# Shaping a nanobody against a Cucurbita RNA polymerase subunit

The target was the Cucurbita protein annotated as DNA-directed RNA polymerases II and V subunit 8A-like, or possibly one domain of it. The site combined several strands, their neighbouring loops and a little helix, offering both hydrophobic side chains and exposed backbone.

Target sequence: MVELLFDDIFKIERLNPDGKKFDKVTRIEAKSEKFDMFMHLDINTEIYNLKEGEKFSMALAPTLNLDGTPDTGYFLQGNRKSLADRYEYVMHGKLFRISESSGHGGKAEIDASFGGLLMMLKGDPSHCSKFELDQRLFLLIRKV

The binder was a nanobody of 112 residues, which began as: EVQLVESGGGLVQAGGSLRLSCVASGITVGYFIFAWYRQPPGNERDWVATILKRRTAYADSVKGRFTVSRDNAKNTLYLQMNSLEPEDTATYYCWDLTHEIWGQGTLVTVSS

In silico complex, binder last:
């Protein structure tokens, strides 16, 4: 089984108001249940409808291969089982910033871009130790 | 490397039908968000349809006439266009949202 970079259940606390019917992106503000992480996440809400108060499971993974082998970028064999089969919404992107604040109660902040859709994940550094700058990753969501 | 190649465009009379194809390499079409856009001559690209797994969404101007689908075995997206109107004349593009990759486009001309 692939080792996930992160896995938690988030509760949506706020949504930006939807724009015109051609504005397909909404920023979600959410808190996670297990690790008490704070997150901002841009998603395509025209195709994947989320509402305030809903909960979703989110995983971050370095590969979609269930055996944990590296993703080679070739997806020509469509009958192979994939981590993506277990989720409803999948994005592929790049982690572009890791930062930490010093002092008491220091927090780590992880920023990633999925084709211009941004994720900011913030919380206790102990839950962010698996992330590496510039790594490619998949963001996977399903409702719970 | 992700690449998208559109095909199937051409000249068709109003009321006719056409199916566009977008063949992907380097990414599996069944898992990620893909969209069709179109660019009428001298205008900006307009959103047409989006697909994510079993979910689809359409612009109002094409609802009921256009259907987006995929064939995972061929790693190909389709846009079935029925009841075509001259206003549907445009270059049609396949778009991979998460990699920000466009195809080269395929021209559709609808004559009266």
């Amino acid at each position: 089984m692939v080792e996930l970079l992160f896995d938690d259940i988030f509760k949506i606390e706020r949504l930006n108001p939807d724009g015109k019917k051609f504005d397909k992106v909404t920023r979600i503000e959410a808190k996670s249940e297990k690790f008490d992480m704070f997150m901002h996440l841009d998603i395509n809400t025209e195709i994947y409808n989320l509402k305030e108060g809903e909960k979703f499971s989110m995983a971050l993974a370095p590969t979609l291969n269930l055996d944990g082998t590296p993703d080679t970028g070739y997806f020509l064999q469509g009958n192979r089982k994939s981590l993506a089969d277990r989720y409803e919404y999948v994005m592929h992107g790049k982690l572009f910033r890791i930062s930490e604040s010093s002092g008491h109660g220091g927090k780590a902040e992880i920023d990633a871009s999925f084709g211009g859709l941004l994720m900011m994940l913030k919380g206790d550094p102990s839950h962010c130790s698996k992330f590496e700058l510039d790594q490619r990753l998949f963001l996977l969501i399903r409702k719970v | 490397e992700v690449q998208l190649v559109e095909s199937g465009g051409g000249l068709v009379q109003a009321g006719g039908s056409l199916r566009l194809s977008c063949v992907a390499s380097g990414i599996t079409v069944g898992y990620f968000i893909f969209a069709w856009y179109r660019q009428p001559p001298g205008n900006e690209r307009d959103w047409v349809a989006t697909i994510l797994k079993r979910r689809t969404a359409y612009a109002d101007s094409v609802k009921g006439r256009f259907t987006v689908s995929r064939d995972n075995a061929k790693n190909t997206l389709y846009l079935q266009m029925n009841s075509l109107e001259p206003e549907d004349t445009a270059t049609y593009y396949c778009w991979d949202l998460t990699h920000e990759i466009w195809g080269q486009g395929t021209l559709v001309t609808v004559s009266s």

Numbering is sequential along each chain and follows no antibody scheme. Of the nanobody's binding loops, CDR1 initially lay against target F75, A84, V90 and F138, CDR2 against target I47, Y48 and Y89, and CDR3 against target H92, G115 and L117.

All structures and binding outcomes here were computed, and none was tested by experiment. Each step made one or more swaps in the parent sequence, meaning the best binder up to that point, and was judged against it.

## The edge of CDR1

The first step, G26S, left predicted affinity about where it was. Glycine and serine alike only grazed target G73 and F75. A hydrogen bond from binder T28 to the backbone of target F75 disappeared at no evident cost, and the parent sequence kept its glycine.

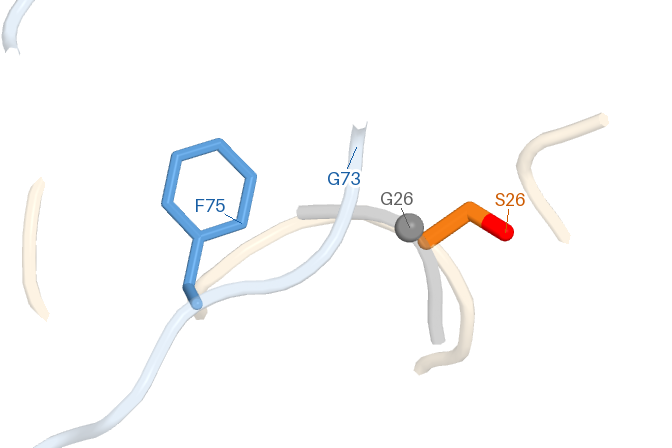
G26S beside target G73 and F75, with the old side chain in gray, the new one in orange and target residues in blue. Only one of the repeated predictions is pictured each time, with dashes for its possible hydrogen bonds; the text counts only contacts that most of the models share.

## CDR3 and CDR2 against the strands

In CDR3, T98V was expected to hurt. The threonine had rested against target M91 and H92, with a hydrogen bond between its backbone and that of target G115. Valine has nearly the same shape but carries a methyl in place of the hydroxyl, which suggested that polarity mattered here. The variant could not be placed reliably on the target, so its contacts could not confirm this, and it was dropped.

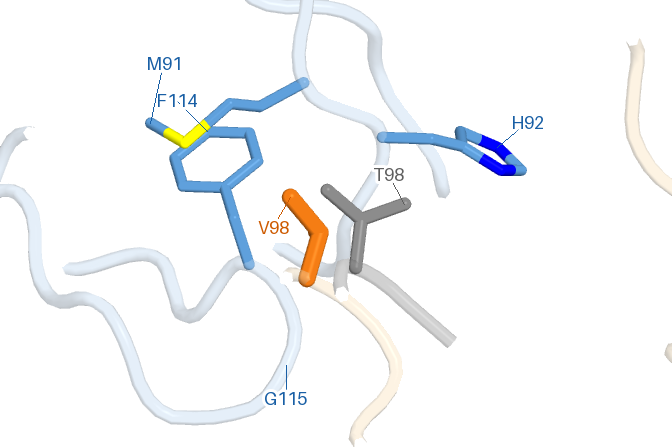
T98V with target M91, H92, F114 and G115.

L52S, in CDR2, brought a large predicted loss. The leucine had nestled against target I47 and Y89, while the serine variant yielded no trustworthy model of the complex. A small polar side chain probably could not cover that hydrophobic patch. Leucine stayed.

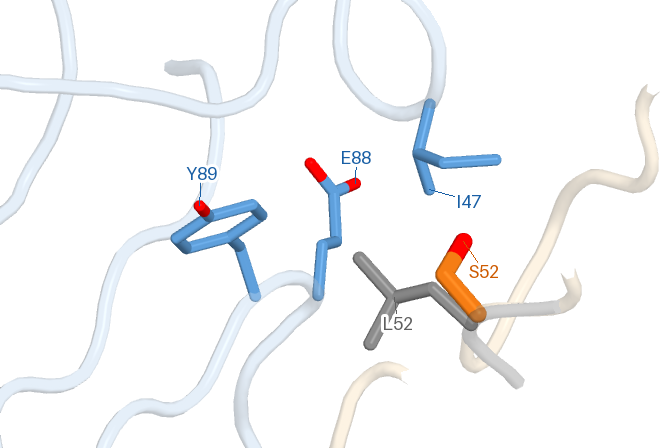
L52S near target I47, E88 and Y89.

With L97Q, back in CDR3, predicted affinity rose. The leucine had leaned on target L117, whereas the glutamine formed a hydrogen bond with target N44. Its amide can both donate and accept such bonds, which may have suited this partly polar surface. Elsewhere, binder K53 gained contact with target E88, while binder H99 stopped packing against target H92 and binder T28 lost its bond to target F75. Q97 entered the parent sequence.

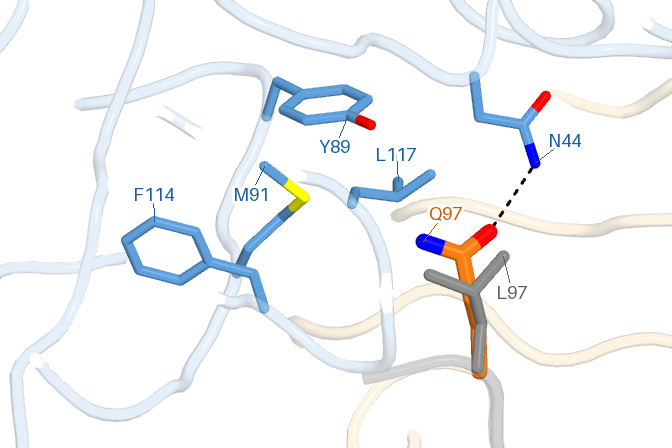
L97Q among target N44, Y89, M91, F114 and L117.

## CDR1 and its aromatic residues

The swap I27V made no appreciable difference to predicted binding. Isoleucine had brushed target G73 and Y74, and valine brushed target G73 and F75. With so little contact, a slightly shorter side chain presumably had little to lose. It was not adopted.

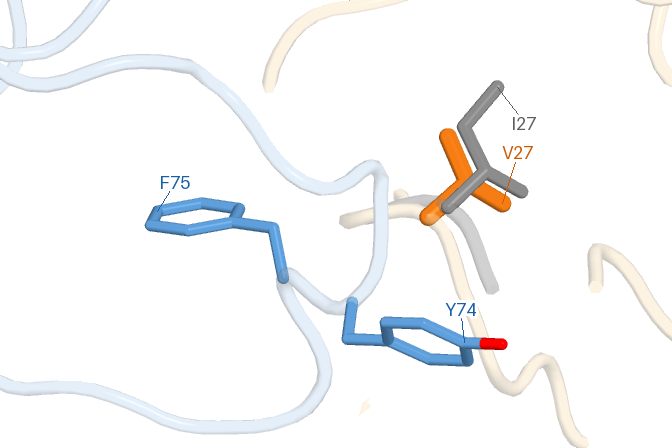
I27V beside target Y74 and F75.

Y31F was neutral in the predictions. In the parent sequence, the tyrosine touched target L76, S82, A84 and D85 and hydrogen-bonded to D85. Phenylalanine retained only the contacts with S82 and A84, suggesting that the ring sufficed and the hydroxyl was dispensable. A surface hydrogen bond often adds little, because water can satisfy the same groups. Y31 remained in place.

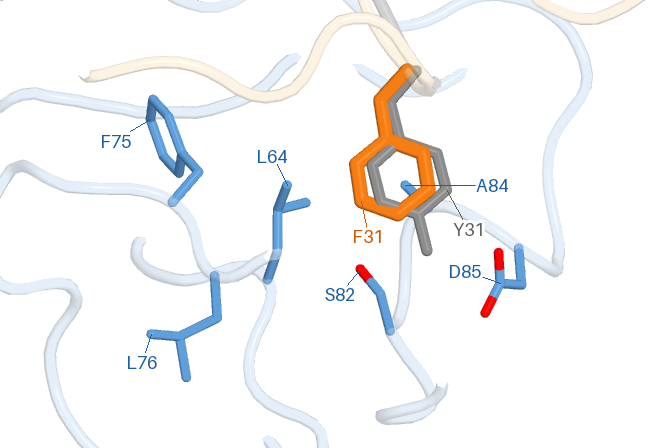
Y31F with target residues including L76, S82, A84 and D85.

The next step paired G26M with F32K, and predicted affinity fell sharply. The methionine settled against target Y74, which glycine had only skimmed. Binder F32 had sat against target F75, V90 and F138, but the lysine left these and scarcely reached target H92. Binder Y31 shifted onto target L64, V90 and F138, giving up S82 and D85.

Putting a charge where a ring had covered a hydrophobic patch was the likelier cause, although neither swap was tried alone. Both were discarded.

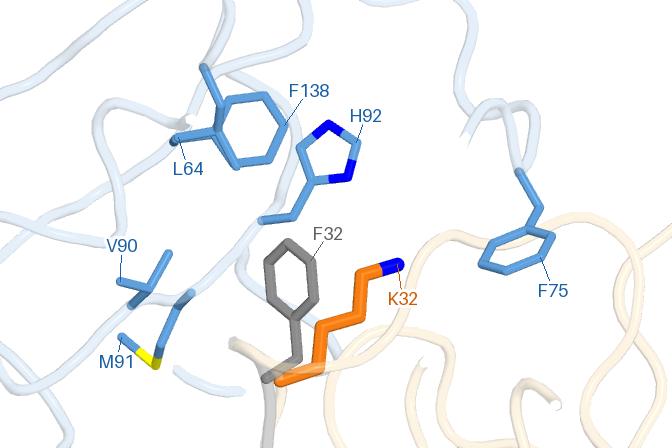
F32K with target residues including F75, V90, H92 and F138.

## CDR2 around target I47

R55H produced a predicted loss. The arginine had lain along target I47 and Y48 and formed a salt bridge with target E88, while histidine kept only the I47 contact. Being shorter and mostly uncharged at neutral pH, it probably lacked both the reach and the charge for this spot. The parent sequence retained arginine.

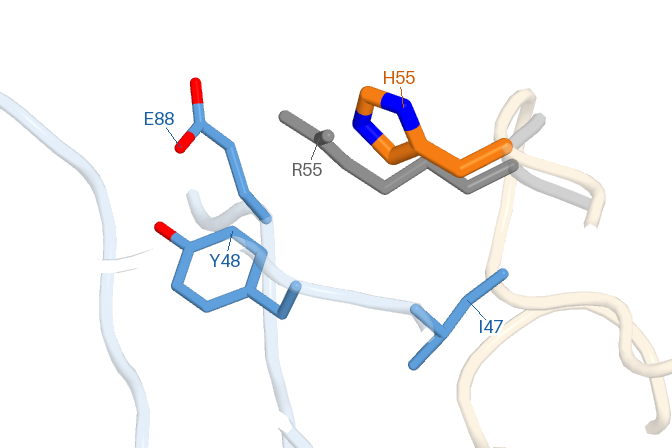
R55H beside target I47, Y48 and E88.

Together, L52A and R55K were expected to hurt badly. No dependable arrangement of the complex emerged, so the new contacts were unknown. Alanine removed most of the side chain that had covered target I47 and Y89. Lysine preserved the positive charge, but perhaps not arginine's fit against target Y48 and E88. This step could not separate the two effects, and neither swap was kept.

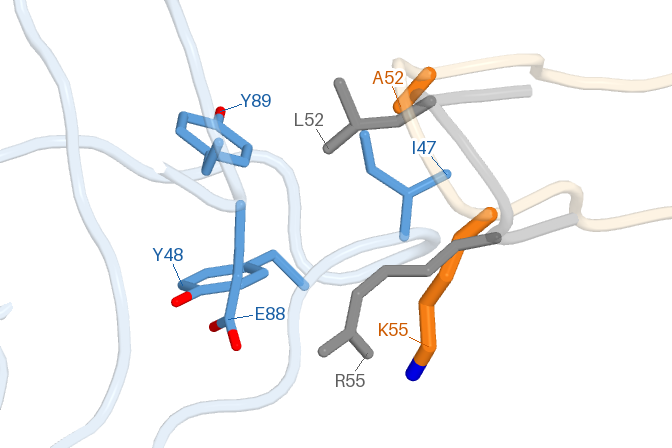
L52A and R55K with target I47, Y48, E88 and Y89.

## Around target N44, H92 and G115

Combining I33M in CDR1 with E100Q in CDR3 gave a predicted gain. Binder position 33 traded contact with target Y89 for contact with target N44, while position 100 stayed against target G115 and shed its negative charge. Binder Q97 also rearranged: it released target N44, hydrogen-bonded to the backbone of target F114 and G115, and came to rest on target L117.

The flexible methionine may have encouraged that shift, and a neutral amide may have sat more comfortably than a carboxylate near backbone carbonyls. Neither swap could be credited separately, and both were carried forward.

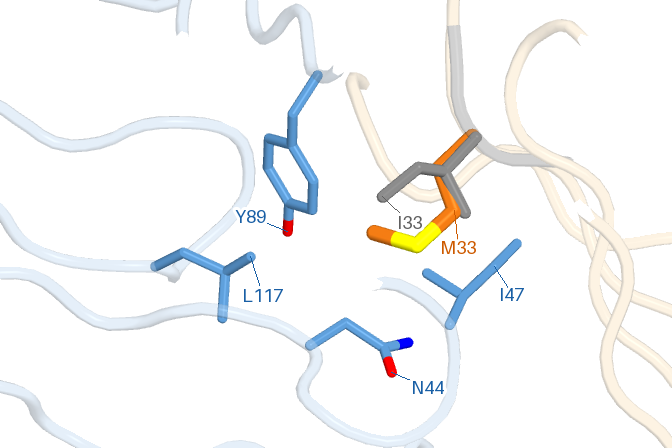
I33M among target N44, I47, Y89 and L117.

After T98S, predicted affinity rose. In this parent sequence, the threonine had simply rested on target H92. Serine kept that contact, hydrogen-bonded to the H92 backbone and restored the backbone-to-backbone bond with target G115. Next door, binder H99 regained packing and a hydrogen bond with target H92. Removing the methyl while keeping the hydroxyl plausibly let the loop sit closer. S98 joined the parent sequence.

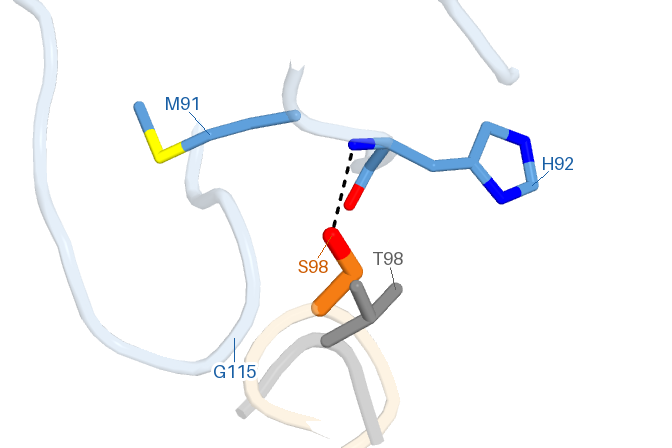
T98S beside target M91, H92 and G115.

At the same position, S98A caused a steep fall in predicted affinity. Alanine still touched target H92, but the hydrogen bonds to the backbone of target H92 and G115 vanished, and binder F32 lost contact with target M91. Small size alone was evidently not enough. Together with the valine and threonine results, this pointed to a need for a hydroxyl with little bulk around it, and serine stayed.

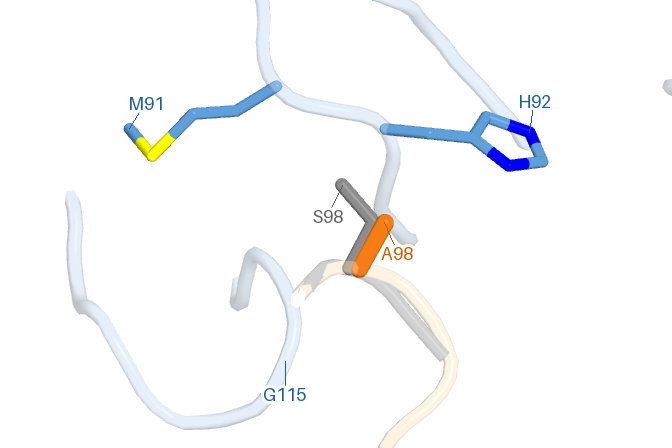
S98A beside target M91, H92 and G115.

## CDR2 and the rim of the site

Made on its own, L52A led to a large predicted loss. Alanine still reached target I47 but no longer Y89. Binder K53 lost its hydrogen bond to the backbone of target A84, and binder R55 came away from target Y48. New contacts, including binder Y37 against target F22 and a salt bridge from binder R54 to target E88, did not compensate.

As with serine earlier, the likely problem was missing hydrophobic bulk, which could also have accounted for the result with L52A and R55K together. The swap was rejected.

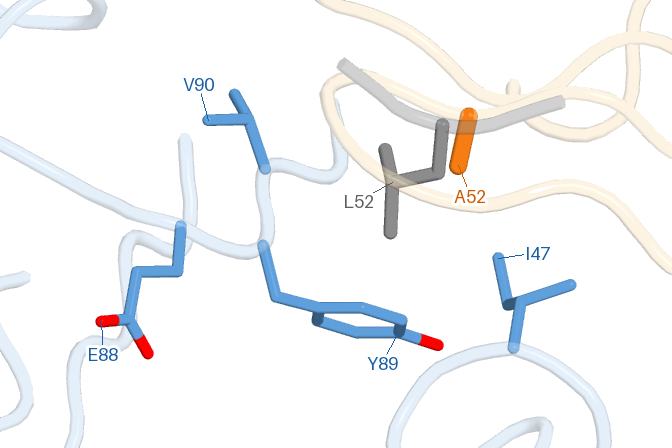
L52A with target I47, E88, Y89 and V90.

I27L, in CDR1, was expected neither to help nor to hurt. The isoleucine had no consistent contact with the target in this parent sequence, and leucine merely skimmed target F75. This agreed with the earlier valine result in marking the position as peripheral, and I27 was retained.

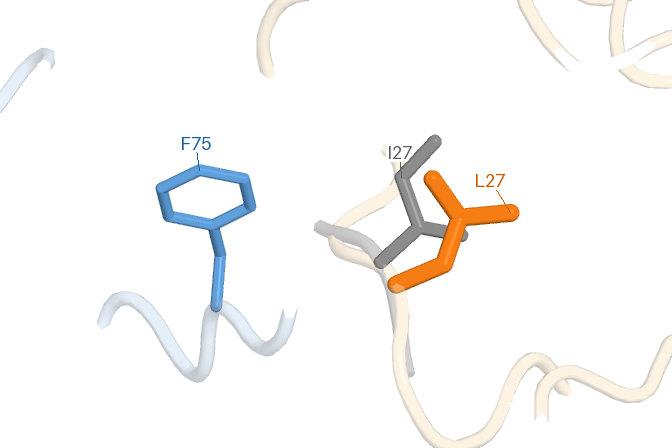
I27L near target F75.

With T56Y in CDR2, predicted affinity held steady. Both threonine and the much larger tyrosine made only glancing contact with target I47, so the ring apparently found no useful surface to cover. The parent sequence was unchanged.

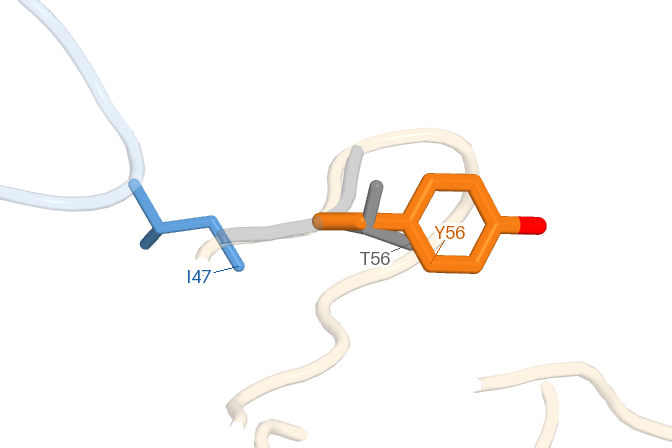
T56Y near target I47.

## The interface as a whole

The best design carried I33M, L97Q, T98S and E100Q. Its interface was modelled with confidence, and it represented a large predicted gain over the starting nanobody.

Final sequence: EVQLVESGGGLVQAGGSLRLSCVASGITVGYFMFAWYRQPPGNERDWVATILKRRTAYADSVKGRFTVSRDNAKNTLYLQMNSLEPEDTATYYCWDQSHQIWGQGTLVTVSS

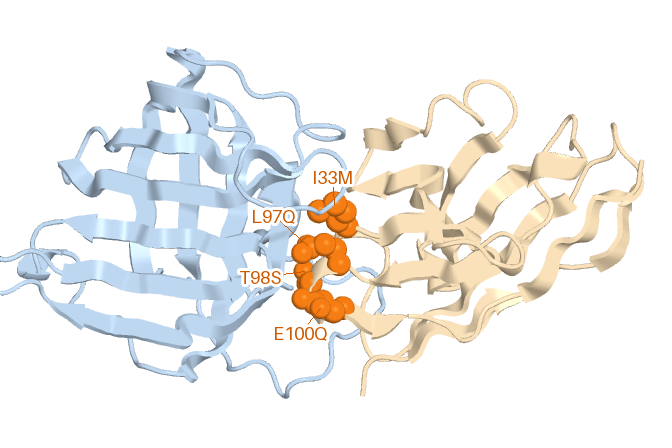
The final complex, with the target in pale blue, the binder in pale orange and side chains that differ from the start as orange spheres.

The predictions favored a binder that covered the target's hydrophobic patches with CDR1 and CDR2. Binder position 52 called for a bulky nonpolar side chain such as leucine against target I47 and Y89, and position 55 for a long, positive one such as arginine, reaching target Y48 and E88. Either tyrosine or phenylalanine served at binder position 31. Binder F32 appeared worth keeping against target V90, M91 and F138, although that evidence came from a paired swap.

In CDR3, the predictions favored neutral polar side chains able to bond with the target backbone at H92, F114 and G115. That meant glutamine at binder position 97, serine at 98, and glutamine at 100 in combination with methionine at 33 in CDR1.

The changes to avoid, by the same predictions, were shrinking binder L52, replacing R55 with histidine, removing the hydroxyl at 98 and probably placing a charge at 32. The single swaps tried at binder positions 26, 27 and 56, all on the rim, offered no predicted benefit.